User: The target is an mRNA interferase, a type of enzyme that cleaves messenger RNA. Where does this antibody Fv sit on it?

Target: MPRRGTNGRPRTTDHGPRHSATGWPVLRGEIWQVDLSPVRGSEPDKQWPAIVVSNDRANSTAARLGRGVISVVPITSNADRVYPFQVLLSPGPSGLTVESKGQAEQVRSIAVQRFMRRIGRVSSTELAAIDDALRLHLDL

Starting design: VH: EVTLKESGPALVKPTQTLTLTCTFSGFSLTDDDNYAGWIRQPPGKALEWLANIYYNDITVYNPSLKNRLTISKDTSKNQVVLTMTNMDPVDTATYYCARWEFDYADVWGQGTMVTVSS VL: DIQMTQSPSSLSASVGDRVTITCLASEDIYNDLAWYQQKPGKAPKLLIYAASYLQSGVPSRFSGSGSGTDYTLTISSLQPEDFATYYCQQIYNAGQTFGGGTKVEIK

Reply: The modelled site spans the target's loop around T22 to L27, strand residues R117, R118 and R121, and helix residue D56. Antibody residues carry HC or LC for heavy or light chain, and unprefixed residues are the target's. Numbering runs sequentially along each chain. All structures and binding outcomes here are computational estimates, with none measured.

User: What does the first step, LC N93Y, do?

Reply: It is inferior to the start by the score. LC N93 in CDR-L3 rests against T22. Tyrosine may be too bulky there, but the variant has no reliable pose to confirm that.

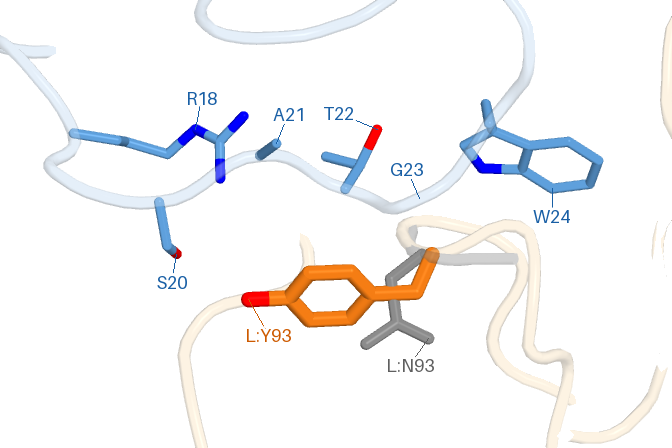
LC N93Y laid onto the earlier pose, with the old side chain gray, the new one orange, and target residues including T22 and W24 blue. In every panel, a dashed line is a polar contact in that particular model; the text goes by what most predictions agree on, which may be fewer bonds.

User: What about LC I91R?

Reply: This too is inferior. LC I91 makes a backbone hydrogen bond with W24. The arginine variant cannot be placed with confidence, perhaps because its charge suits this arginine-rich patch poorly.

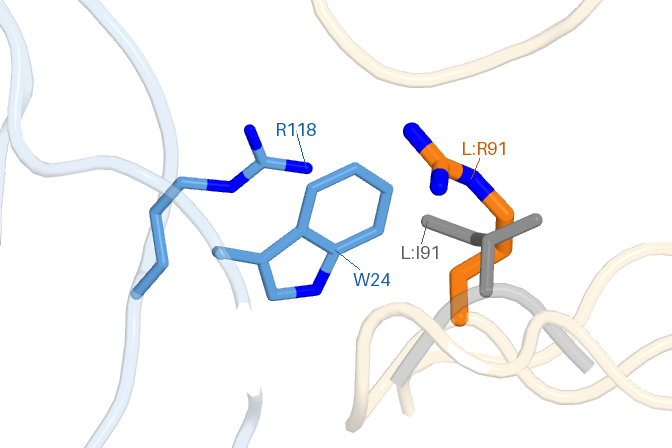
LC I91R with target W24 and R118.

User: And HC D103Y, in CDR-H3?

Reply: By the score it is superior, and it becomes the working design. Aspartate forms a salt bridge with R118. Tyrosine lies against R118 and G120 and hydrogen-bonds to E30 and the G120 backbone. The pose shifts and LC D32 loses its salt bridge to R117, so the ring's packing and polar reach appear to outweigh the lost charge pairs.

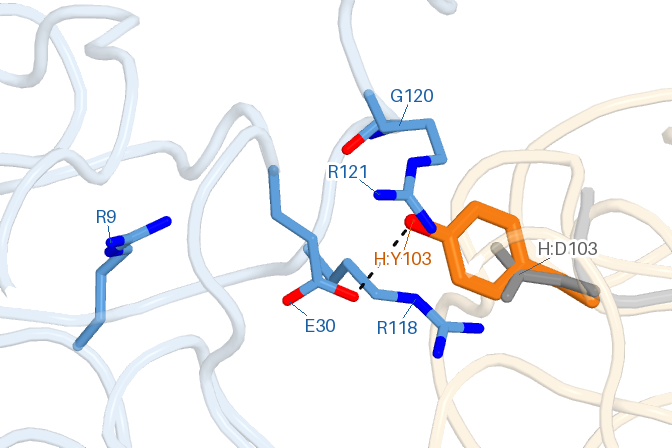
HC D103Y with target E30, R118 and G120.

User: How does LC Y92D fare?

Reply: It is far inferior to the working design. The tyrosine packs against T22 and R117 and has a backbone hydrogen bond with W24. Aspartate could in principle pair with R117, but it offers little packing surface, and no dependable pose emerges.

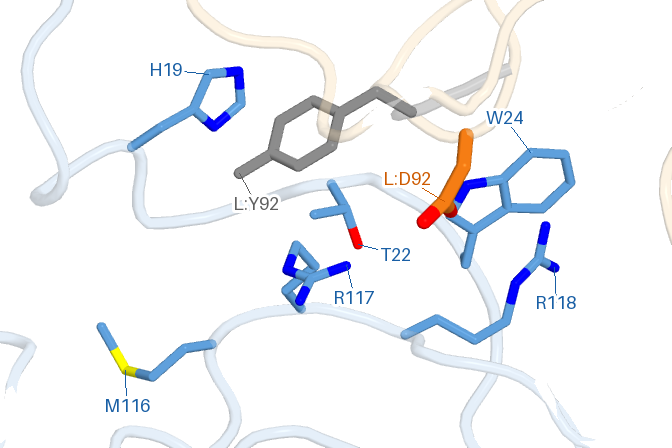
LC Y92D laid onto the earlier pose, with target T22, W24 and R117.

User: And LC Y92P at the same position?

Reply: Again far inferior, with the placement uncertain. Proline restricts the backbone, which may disturb the bond to W24 as well as the packing on R117.

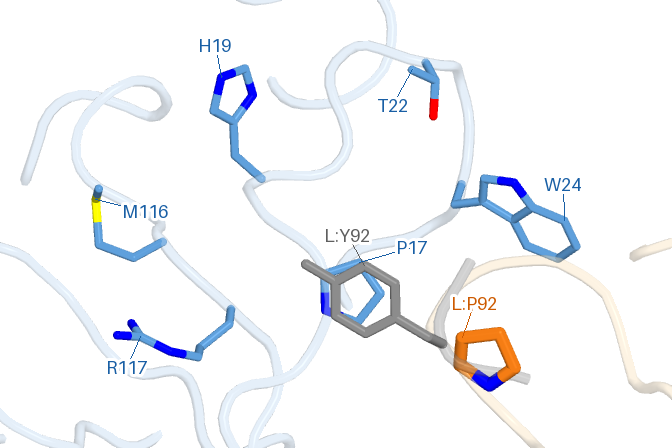
LC Y92P with target T22, W24 and R117.

User: What happens with LC A94L?

Reply: The score is about level, so alanine stays. Both residues hydrogen-bond to T22, backbone to backbone, and lie against G23 and W24. Leucine's extra carbons find no new partner.

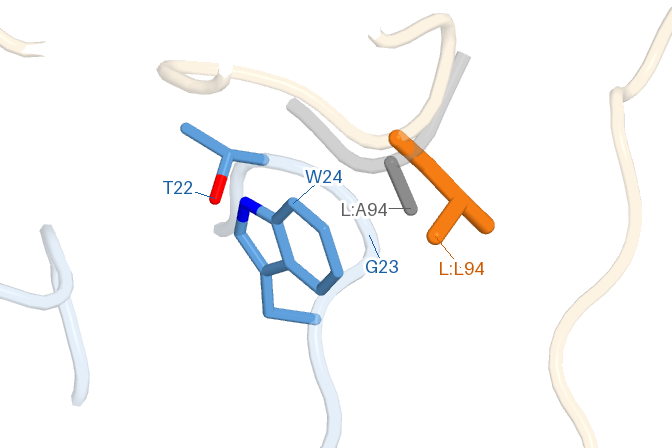
LC A94L with target T22, G23 and W24.

User: And LC A94Y?

Reply: That substitution is far inferior. Alanine's fit against T22 to W24 gives way to an unresolved pose. Since leucine is tolerated, the likely trouble is the larger, rigid ring.

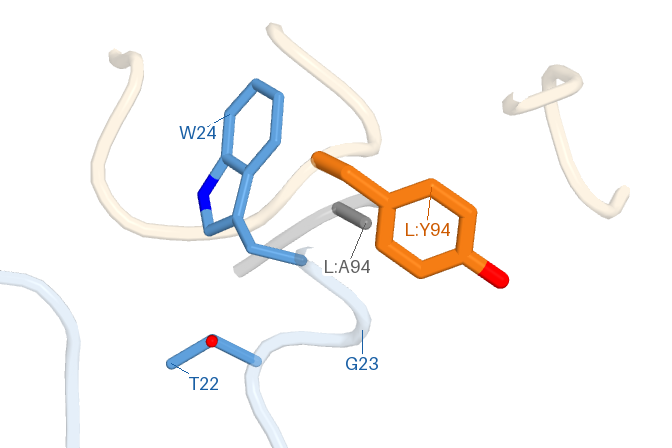
LC A94Y with target T22, G23 and W24.

User: What does HC D32S do in CDR-H1?

Reply: It is superior by the score and is carried forward. Aspartate's salt bridge and packing with R121 become a serine hydrogen bond, while the backbone bond to R121 persists. The pose shifts, suggesting that a smaller polar group lets the loop settle more comfortably.

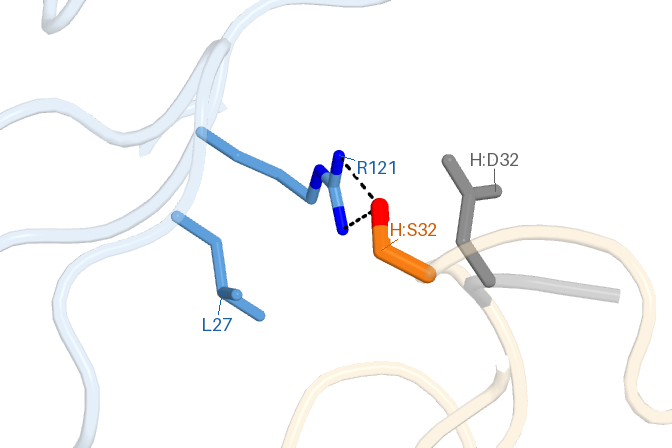
HC D32S with target L27 and R121.

User: What about HC Y54D+Y103G?

Reply: The pair is far inferior and yields no trustworthy pose. HC Y54 in CDR-H2 covers P25 and L27, while HC Y103 engages E30, R118 and G120. Both rings go at once, so the loss cannot be assigned to either.

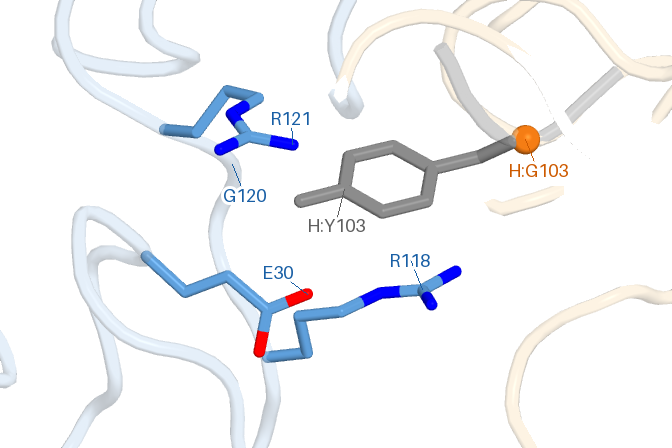
HC Y103G laid onto the earlier pose, with target E30, R118 and G120.

User: And LC Y53K+Y92V?

Reply: This pair is superior, and both substitutions join the working design. LC Y53 in CDR-L2 has no consistent contact, whereas lysine grazes G92. LC V92 gives up T22 but retains the R117 packing and backbone bond to W24, so an uncharged residue with an ordinary backbone may suffice there. The pose also shifts, and neither change can be credited alone.

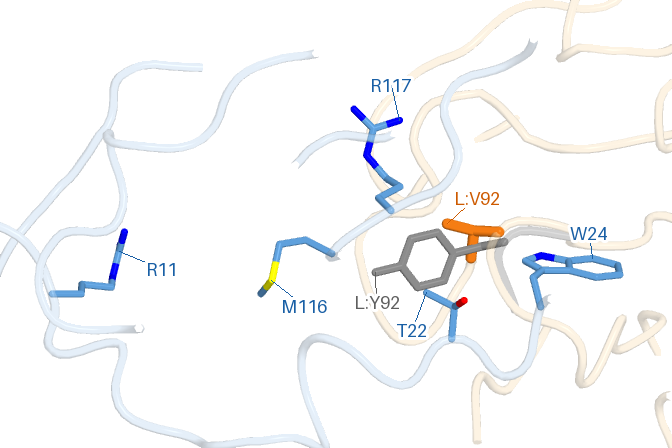
LC Y92V with target T22, W24 and R117.

User: How does LC I91M compare?

Reply: By the score, far inferior. Isoleucine has its backbone bond to W24, while methionine leaves the complex poorly defined. Arginine also loses here, so isoleucine's branched shape may support the loop, and charge alone cannot explain both results.

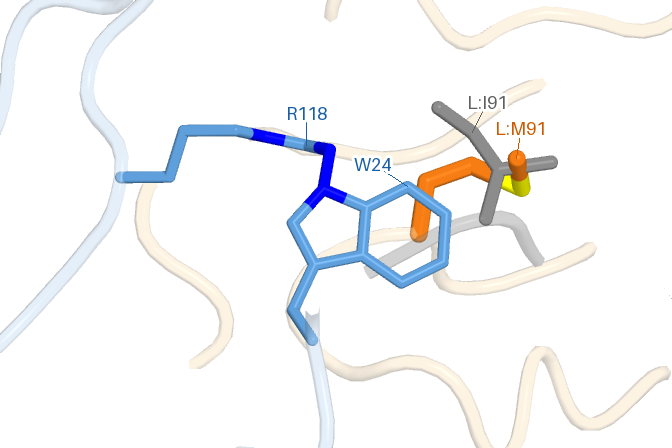
LC I91M with target W24 and R118.

User: What about HC D33Q?

Reply: The variant is inferior. In the working design, HC D33 forms a salt bridge with R121, which neutral glutamine only brushes. The negative charge seems useful at this position.

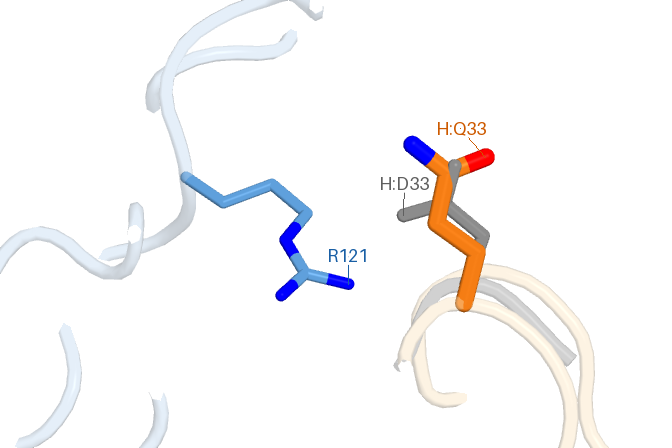
HC D33Q with target R121.

User: And HC F102N?

Reply: This step gives a superior score and is kept. Phenylalanine leans on R121 in the working design, and asparagine hardly reaches it. The contacts do not explain the gain.

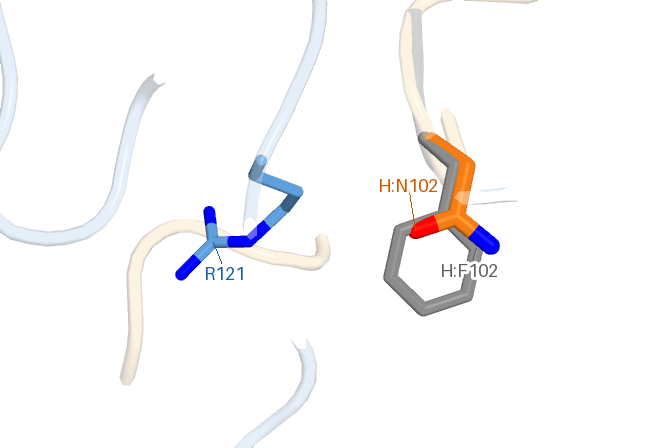
HC F102N with target R121.

User: What does HC V60G do?

Reply: It comes out inferior. This CDR-H2 valine sits against P25, while glycine makes no lasting contact, so the cost is probably lost nonpolar packing.

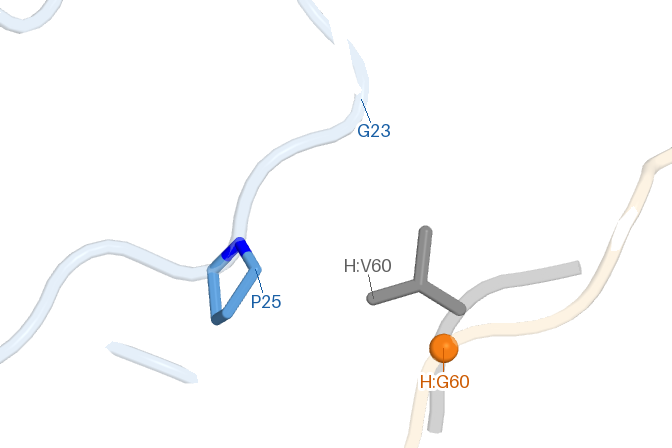
HC V60G with target G23 and P25.

User: How about LC Y30S, in CDR-L1?

Reply: It is far inferior by the score. Tyrosine lies against R117, and the serine variant has no reliable pose. An aromatic face can support arginine's flat charged group, which serine is presumably too small to do.

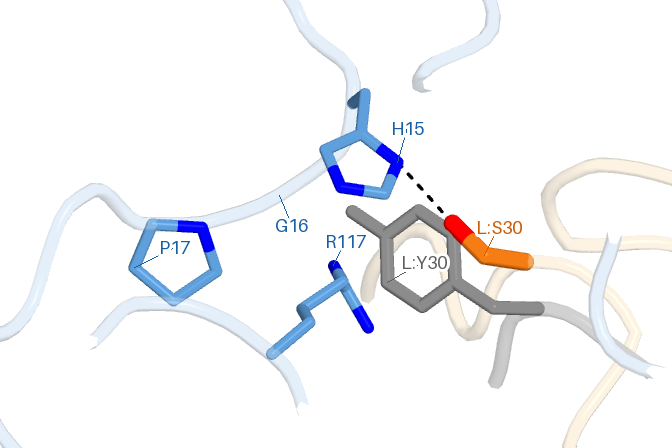
LC Y30S with target P17 and R117.

User: And LC Q96V?

Reply: Also far inferior. Glutamine packs against W24, and with valine the placement is uncertain. The shorter, branched side chain may fail to reach the tryptophan.

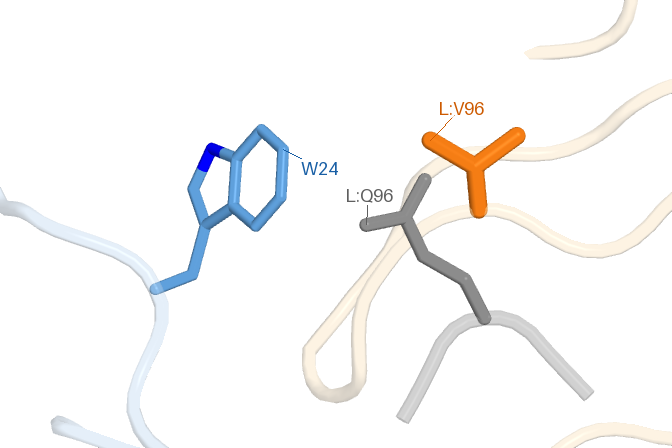
LC Q96V with target W24.

User: Which design is best overall?

Reply: The one carrying HC D32S+F102N+D103Y and LC Y53K+Y92V. It is far superior to the start by the score, and its interface is confidently predicted.

Its sequence: VH: EVTLKESGPALVKPTQTLTLTCTFSGFSLTDSDNYAGWIRQPPGKALEWLANIYYNDITVYNPSLKNRLTISKDTSKNQVVLTMTNMDPVDTATYYCARWENYYADVWGQGTMVTVSS VL: DIQMTQSPSSLSASVGDRVTITCLASEDIYNDLAWYQQKPGKAPKLLIYAASKLQSGVPSRFSGSGSGTDYTLTISSLQPEDFATYYCQQIVNAGQTFGGGTKVEIK

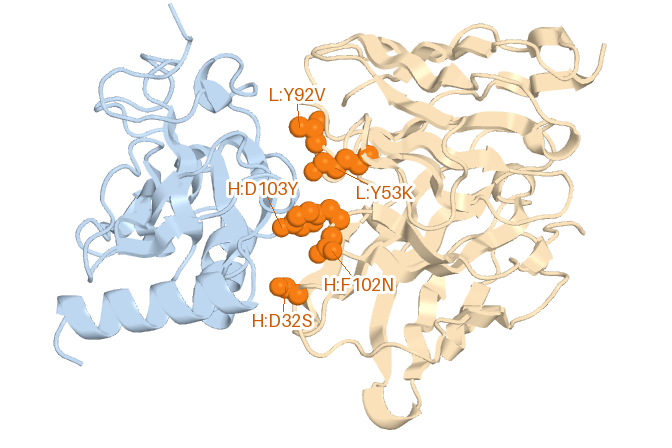
The whole final complex, with the target pale blue, the binder pale orange, and side chains that differ from the start as orange spheres.

User: What does this target want from a binder?

Reply: The predictions favor a close fit along the target's T22 to L27 loop: branched LC I91, compact LC N93, alanine or leucine at LC 94, and LC Q96 against W24, with HC Y54, HC I58 and HC V60 covering P25. Nearby, HC Y55 hydrogen-bonds to D56.

The arginines are predicted to prefer different partners. R117 takes packing from aromatic LC Y30 and nonpolar LC V92, the latter favored together with LC K53, which ends up hydrogen-bonded to the G92 backbone. R118 suits the ring of HC Y103, which also bonds to E30 and G120. R121 suits small, polar HC S32 beside acidic HC D33, with asparagine preferred to phenylalanine at HC 102.

The predictions disfavor tyrosine at LC 93 or 94, arginine or methionine at LC 91, aspartate or proline at LC 92, neutralizing HC D33, and trimming the side chains that pack against W24, P25 or, at LC 30, R117. Although the site is rich in arginine, they favor an acid only at particular positions, with packing and hydrogen bonds carrying most of the interface.